A tyrosine on a loop near the N-terminus is the landmark of this site on the target, a GNAT-family acetyltransferase from Kitasatospora sp. SolWspMP-SS2h. The binder is a minibinder of 92 residues. Every structure described here is computed, and every judgement about binding is drawn from those models, with nothing measured.

Target sequence: MDLPHIPTLYPEIAWEMRKLGELIGVLEALDGETVWINKIHIDPRHRGRGHASALLTAVLAACDSVPVELAALPPTDGPGLGRTQLRDWYARHGFQHAPRPGDPDRMLRPARRVSATG

Starting binder sequence: EEIRFRRIDFLDLLEEAEDDEDYEEILERLKSFSFVSPWYLRLIRLKRRARKNPKAAREFRRLYSRLVRQVEKVPSITERERLLRKYIRVFE

Structure prediction before any mutation:
């Protein structure tokens, strides 16, 4: 079995957003010392109704005690927010531009509620 | 009105599935996510076979070593850390 050059990531967790049993959207993430958001997908039939923001808000509330990271890159497979608009959207949710070598589009949301150690 | 948010850990679900039918159902649901690759599915299936098959277990451990070496070539520090954490979780 030939290994890929860079393996496709498998997010350890996902959050599903459902209304009356119907799947509206999914947020895929890797859970660890930080949470890395890999993708936010809203069913095309339900887009334009604030569902992505609602899903992100719910996930960030569940991740208050850890930093959250992502790369703010538009998806390659469809029309959507441009790079600047996407960064502005994440910024409204508390993310800050925090590039690293090799990660120019990285954004970071610091933990809001850090376990206090005196 | 009932908007619900549910957290799902697929590795936990796959580990808890003792019935092959339940296991395949979880795998089929996993395939619905756009990030899932045929390569990753082969790795997950190998992990399950490795539970009872010594040859598969040796192959799985060798694959882990090869994957770690591939991850070490990734230039992004953040990406390397995520990949290593993901692989540790898969190989636990």
């Amino acid at each position: 079995m030939d290994l890929p050059h860079i393996p496709t990531l498998y997010p350890e967790i996902a959050w599903e957003m459902r209304k009356l049993g119907e799947l509206i959207g999914v947020l895929e993430a890797l859970d660890g010392e930080t949470v890395w958001i890999n993708k936010i997908h809203i069913d095309p039939r339900h887009r334009g109704r604030g569902h992505a923001s609602a899903l992100l808000t719910a996930v960030l509330a569940a991740c208050d005690s850890v930093p959250v990271e992502l790369a703010a890159l538009p998806p390659t497979d469809g029309p959507g927010l441009g790079r600047t608009q996407l960064r502005d959207w994440y910024a409204r949710h508390g993310f800050q531009h925090a590039p690293r070598p090799g990660d120019p589009d990285r954004m970071l949301r610091p933990a809001r509620r850090v376990s206090a150690t005196g | 009105e009932e908007i619900r948010f549910r957290r799902i850990d697929f590795l936990d679900l796959l580990e808890e599935a003792e019935d092959d039918e339940d296991y395949e159902e979880i795998l089929e649901r996993l395939k619905s996510f756009s990030f899932v690759s045929p390569w990753y599915l082969r790795l997950i299936r190998l992990k399950r076979r490795a539970r009872k098959n010594p040859k598969a277990a040796r192959e799985f451990r060798r694959l882990y070593s090869r994957l770690v070496r591939q991850v070490e070539k990734v230039p992004s520090i953040t990406e390397r850390e995520r990949l290593l954490r993901k692989y540790i979780r898969v190989f636990e």

In the starting model that tyrosine, target Y10, is surrounded by binder F10, L11, L30, F35, Y40 and K86. The binder's strand pairs with the target backbone at A14, E16 and R18, its third and fourth helices meet the target's N-terminal tail, and its fifth helix lies against target L30 and W36. Each step applies replacements chosen by a script to the running best and is judged against it.

The first step combines E1S with F33Y. Binder E1 has no lasting contact, while F33, in a loop, rests on target A14 and V26. The variant is expected to be a much stronger binder, and both replacements are carried forward. Y33 keeps those partners, reaches target L23 and E16, and hydrogen-bonds to E16. A ring tipped with a hydroxyl plausibly suits a hydrophobic patch bordered by a carboxylate, although S1, still free of the target, cannot be ruled out as a contributor.

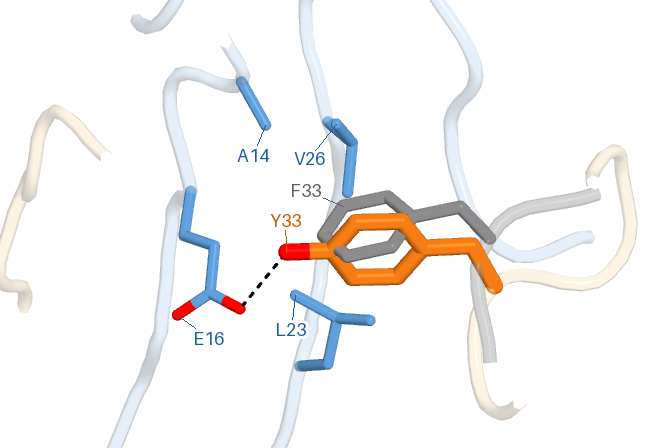
F33Y beside target A14, E16, L23 and V26, with the old binder laid onto the new pose, the old side chain gray, the new one orange and target residues blue. The close-ups each come from a single predicted structure, whose polar contacts are dashed; the text follows the consensus of the predictions, so the two can differ.

Next come I3T and Y33D. Binder I3 lies in the strand against target M17 and K19, and Y33 covers the patch just described. The pair is predicted to be severely damaging, and the binder can no longer be placed with confidence. Both replacements remove hydrophobic surface, and aspartate would bring a negative charge near target E16, so either could be responsible.

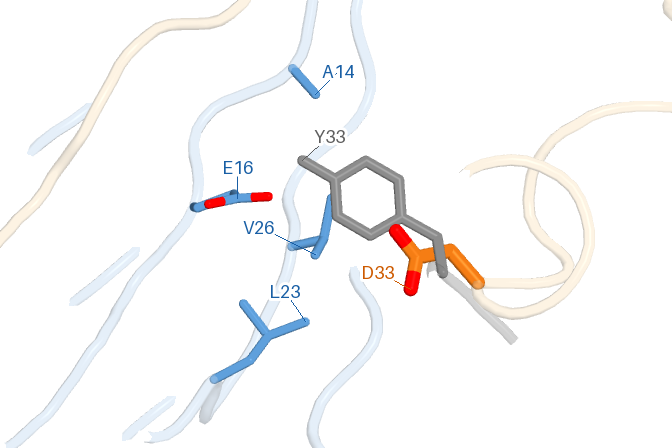
Y33D with target A14, E16, L23 and V26.

Step three makes R7T and R42I. From the strand, binder R7 lies across target I13 and W15 and forms a salt bridge with D31; R42, in the third helix, touches target M1. A far weaker binder is expected, with no reliable pose. Threonine probably lacks the reach to cover the same surface and has no charge, though its effect is entangled with that of I42.

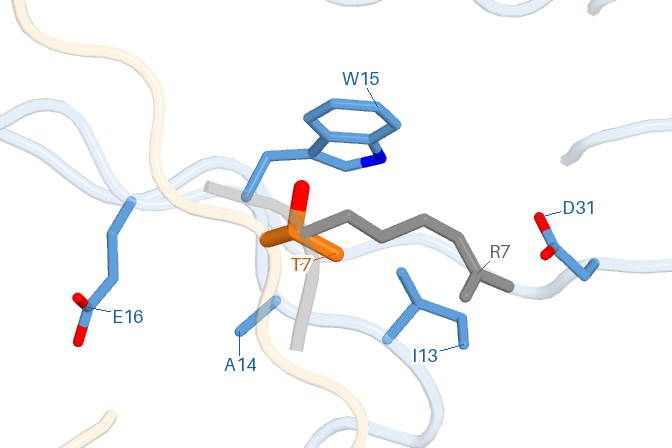
R7T laid onto the earlier pose, near target I13, W15 and D31.

R7L is then paired with S37T, which alters a loop serine in contact with target T8. This too is predicted to be highly damaging, and the binder's placement is again uncertain. Hydrophobic bulk alone may not substitute for the long, charged arginine, but the added branch at position 37 could also matter.

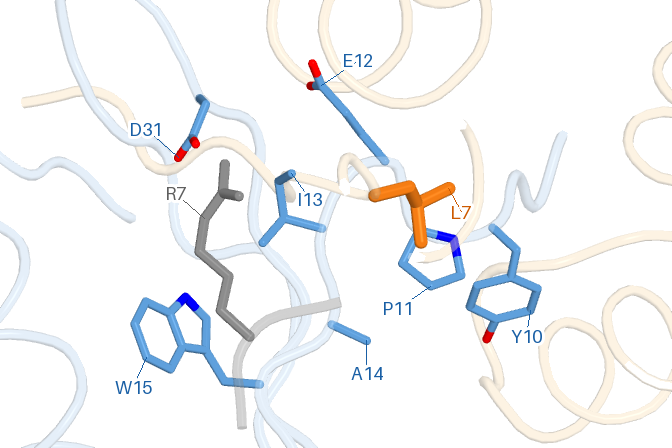
R7L laid onto the earlier pose, among target Y10, I13, W15 and D31.

In step five, R6S changes a strand residue whose backbone bonds to target E16, and L63F changes a fourth-helix residue that grazes target M1 and L3. The result is expected to be a much weaker binder. S6 keeps the backbone bond and F63 finds no stable partner, while the pose shifts and binder F10, L30 and F35 lose contact with target A14, P11 and V26, respectively. The cost seems to be spread across the interface.

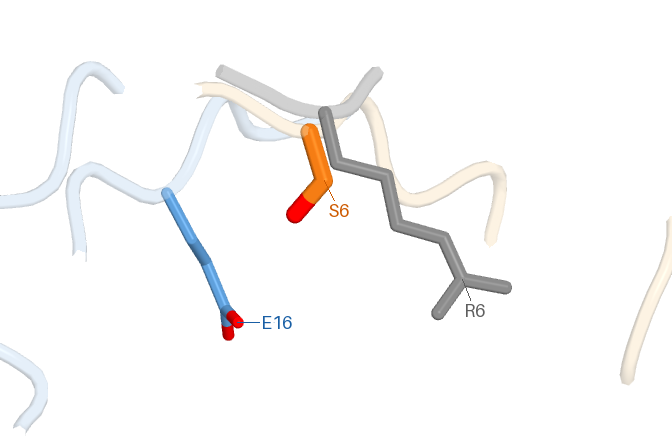
R6S opposite target E16.

S34V and Q70F follow. Binder S34, in a loop, only brushes target H41, whereas Q70, in the fourth helix, touches target L3 and hydrogen-bonds to the backbone of P4. Together they are predicted to be strongly damaging. V34 has no steady contact, and F70 stays on L3 but cannot donate the hydrogen bond. The same packing by binder F10, L30 and F35 disappears, suggesting a disturbance beyond the replaced residues.

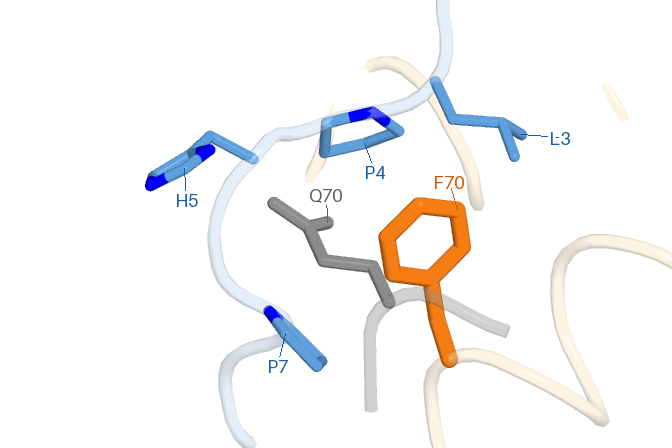
Q70F with target L3, P4, H5 and P7.

Step seven introduces R7H and R89K. Binder R7 spans target I13, W15 and D31, and R89, in the fifth helix, forms a salt bridge with target E12. The design is expected to bind far more weakly. H7 still lies on I13 and W15 but loses the bridge to D31, and K89 leaves E12. Shorter side chains apparently miss these carboxylates, though the two losses cannot be weighed separately.

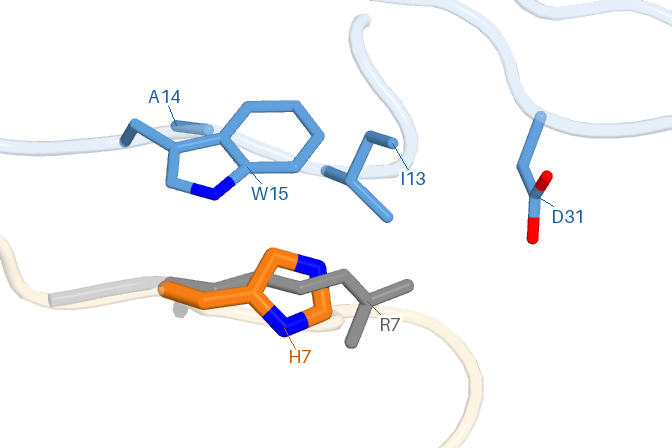
R7H beside target I13, A14, W15 and D31.

Both replacements in the eighth step, E81D and L83M, lie in the fifth helix, where E81 pairs with target R100 and L83 touches target P7. They are predicted to be damaging. Neither new residue holds a contact: aspartate may be too short for the salt bridge, and flexible methionine may settle less readily than leucine.

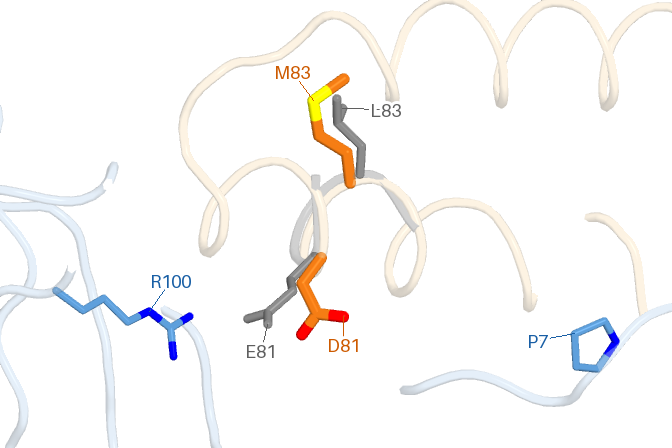
L83M and E81D with target P7 and R100.

Step nine tries F5Y with L43I. The strand's F5 sits against target M17, A54, L55 and A58, and L43, in the third helix, meets target M1. A weaker binder is expected. Y5 retains the same neighbours, I43 only skims M1, and new contacts from binder S1 to target K19 and L20 do not compensate. This nonpolar patch may offer a hydroxyl no partner to repay its loss of water.

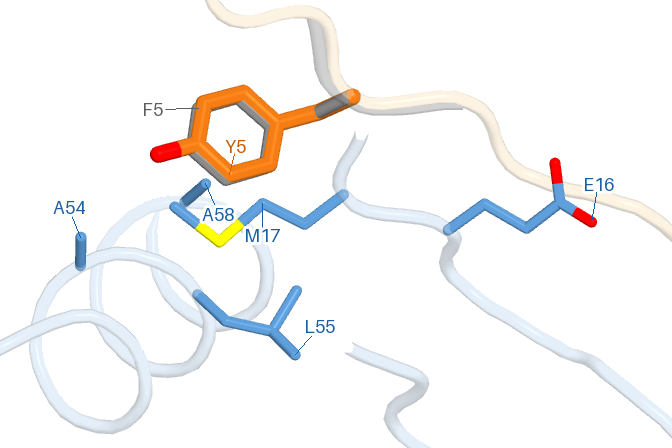
F5Y against target M17, A54, L55 and A58.

F5W places a larger ring on that patch, accompanied by L67F at a fourth-helix position touching target L3. The combination is predicted to be very damaging. W5 keeps the patch, but F67 leaves L3 and binder F10 loses its backbone bond to target E12. Extra bulk at either position may strain the fit elsewhere.

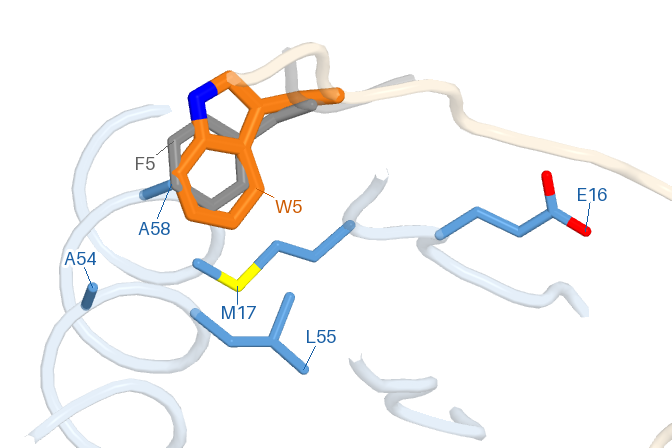
F5W against target M17, A54, L55 and A58.

The eleventh step turns acids into amides with D9N and E79Q. Binder D9 ends the strand against target I13, and E79, in the fifth helix, has no persistent contact. The change is predicted to be advantageous, and both replacements join the running best. Q79 lies on target W36 and hydrogen-bonds to N38, while N9 lightly touches target E12 and I13. Neutral amides are probably easier to bury here than carboxylates. Binder R7 loses its salt bridge to target D31, so that bridge does not appear indispensable.

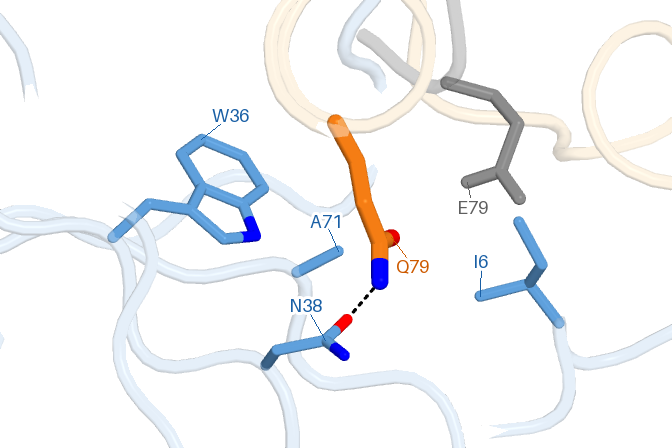
E79Q with target I6, W36, N38 and A71.

Step twelve brings E2I and K86Q. Binder E2 makes a backbone bond with target L20; K86, in the fifth helix, bonds to the backbone of target Y10, touches Y10, E12 and L30, and forms a salt bridge with E28. This variant is expected to be a weaker binder. I2 loses the backbone pairing, and Q86 keeps Y10 and hydrogen-bonds to E12 but gives up the bridge. A positive charge may be preferable among these target acids.

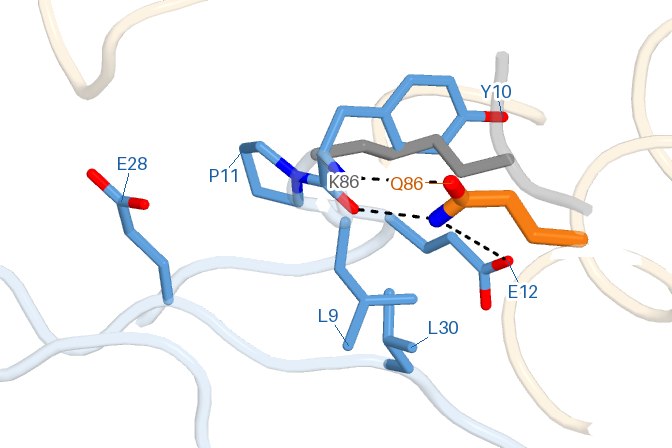
K86Q among target Y10, E12, E28 and L30.

R69K and V90L are tested next. Binder R69, in the fourth helix, has no regular partner, and V90, in the fifth, touches target Y10. The outcome is expected to be a stronger binder, and both are retained. K69 remains unengaged and L90 stays on Y10, where its greater length may improve the fit. Binder R7 also regains its bridge to target D31, but the contacts single out no cause.

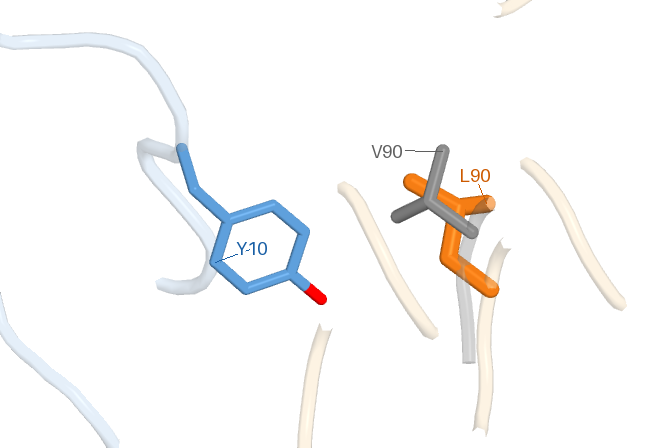
V90L next to target Y10.

Step fourteen makes S76P and L83H. The loop residue S76 touches target W36 and hydrogen-bonds to D103, and L83 now rests on target Y10 and L30. These replacements are predicted to be heavily damaging. The pose moves, P76 disengages and H83 keeps only L30. Proline cannot donate a hydrogen bond as serine does, and histidine is probably too polar for the leucine's place.

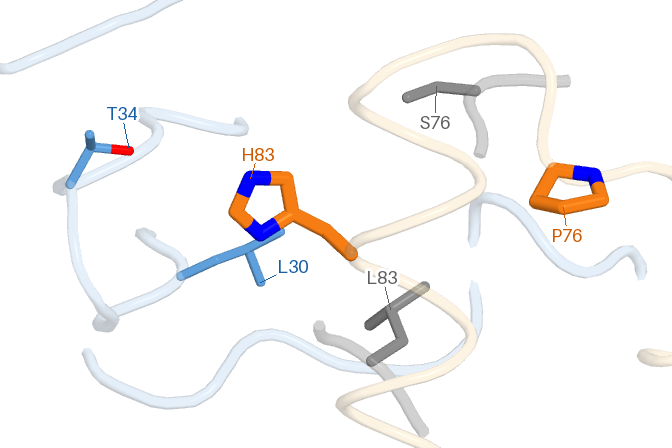
L83H and S76P near target L30 and T34, with the old binder laid onto the new pose.

L11Q and K86I change residues that both contact target Y10 and E12. L11 belongs to the first helix, and K86 by now forms a salt bridge with E12 and bonds to the backbone of target D31. Much weaker binding is predicted. Q11 keeps only a glancing contact, and I86 preserves the packing without the polar bonds. Each position seems to have received chemistry better suited to the other.

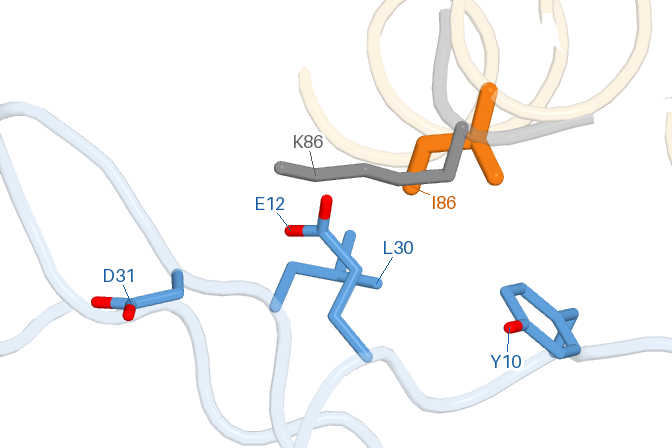
K86I with target Y10, E12, L30 and D31.

Step sixteen repeats K86I, this time with L41A at a third-helix position that makes no sustained contact. The pair is predicted to be damaging. I86 again lies on target Y10 and E12 without the salt bridge or the bond to D31. The recurrence supports a role for the lysine's amino group, and the milder loss suggests that L11Q added to the previous one.

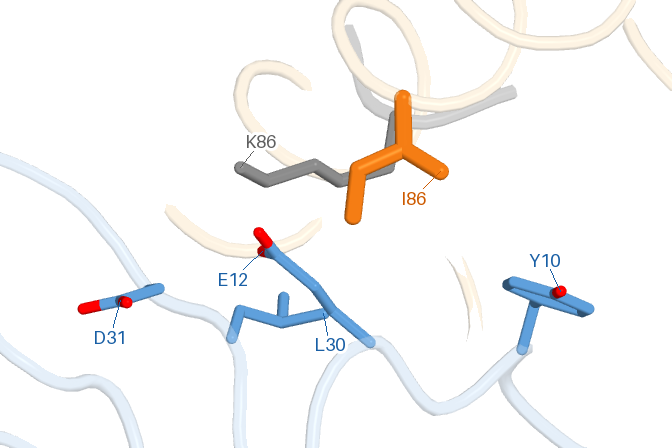
K86I in this variant, beside target Y10, E12, L30 and D31.

I77E is then combined with L83H. Binder I77 begins the fifth helix, touching target G102 and making backbone hydrogen bonds with G102 and D103, while L83 contacts target Y10 and L30. The variant is expected to be a far weaker binder. E77 merely grazes target R100 and P101, H83 moves to target L9, and binder R82 loses its salt bridge to target E69. Histidine at position 83 has now twice accompanied a large loss, making it the likelier cause.

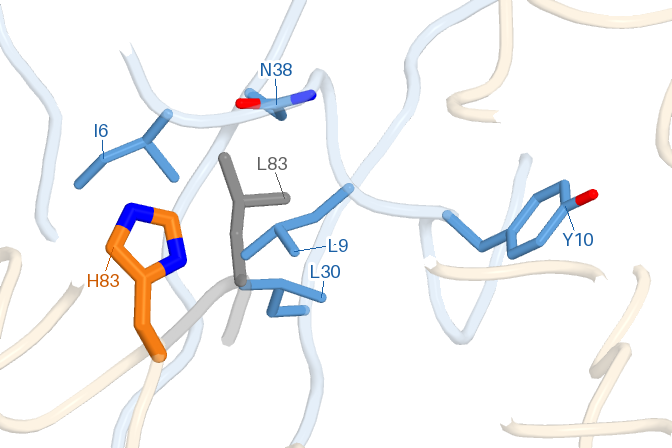
L83H among target I6, L9, Y10, L30 and N38.

Step eighteen alters the strand with R4N and F5T. Binder R4 pairs through its backbone with target R18, and F5 covers target M17, A54, L55 and A58. The prediction is for a weaker binder. N4 maintains the pairing, but T5 reaches only target W15 and A58, probably leaving much of the hydrophobic patch uncovered.

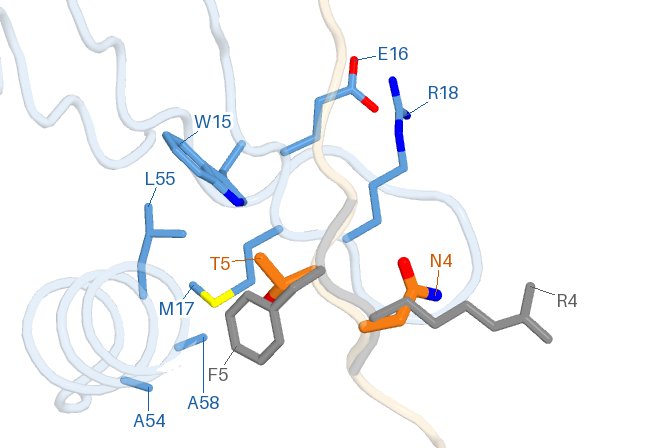
F5T and R4N with target W15, M17, R18, A54, L55 and A58.

In step nineteen, I8V accompanies I77E. The strand's I8 bonds to the backbone of target A14 and touches E16, and I77 holds target G102 and D103. The pair is predicted to be tolerated, with essentially no change, and the running best stays as it is. V8 keeps its backbone bond but not the E16 contact, and E77 preserves the isoleucine's interactions. Both positions appear to work mainly through the backbone, which points further to L83H in step seventeen.

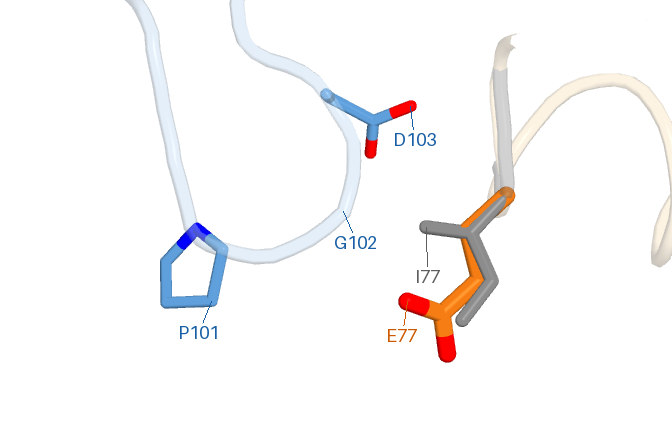
I77E beside target P101, G102 and D103.

The best design overall is therefore that of step thirteen, carrying E1S, D9N, F33Y, R69K, E79Q and V90L. Its interface is modelled with confidence, and it is expected to be a much stronger binder than the starting design.

Final binder sequence: SEIRFRRINFLDLLEEAEDDEDYEEILERLKSYSFVSPWYLRLIRLKRRARKNPKAAREFRRLYSRLVKQVEKVPSITQRERLLRKYIRLFE

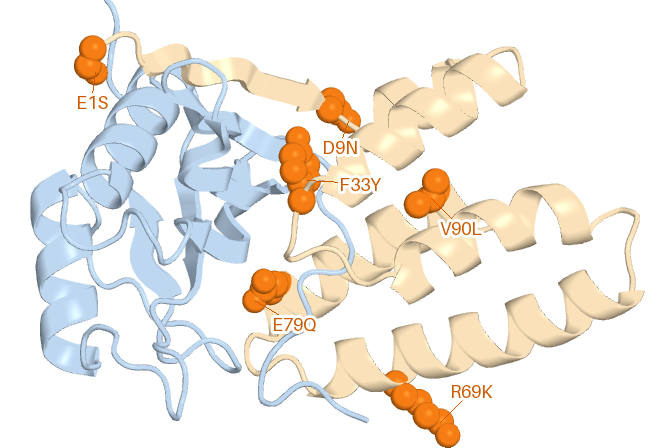
The whole final complex, with the target pale blue, the binder pale orange and side chains that differ from the start as orange spheres.

For this target, the predictions favor a binder strand paired with target A14, E16 and R18, carrying isoleucine at position 3, phenylalanine at 5 for the patch around target M17, and arginine at 7 across target I13 and W15. They favor tyrosine at binder position 33, where a ring can cover nonpolar residues while bonding to target E16, and leucines at 11, 83 and 90 around target Y10. Near target W36 they prefer neutral hydrogen-bonding side chains, binder S76 and Q79, with the positive charges of binder R82 and K86 meeting target E69 and E12.

Binder positions 8 and 77 appear to allow some latitude. The models disfavor aspartate at 33, a smaller, larger or more polar residue at 5, shorter side chains at 7, histidine or methionine at 83, and loss of the charge at 86, and no variant adding phenylalanine to the fourth helix fares well. Because every step changes two residues, these preferences remain inferences from paired replacements.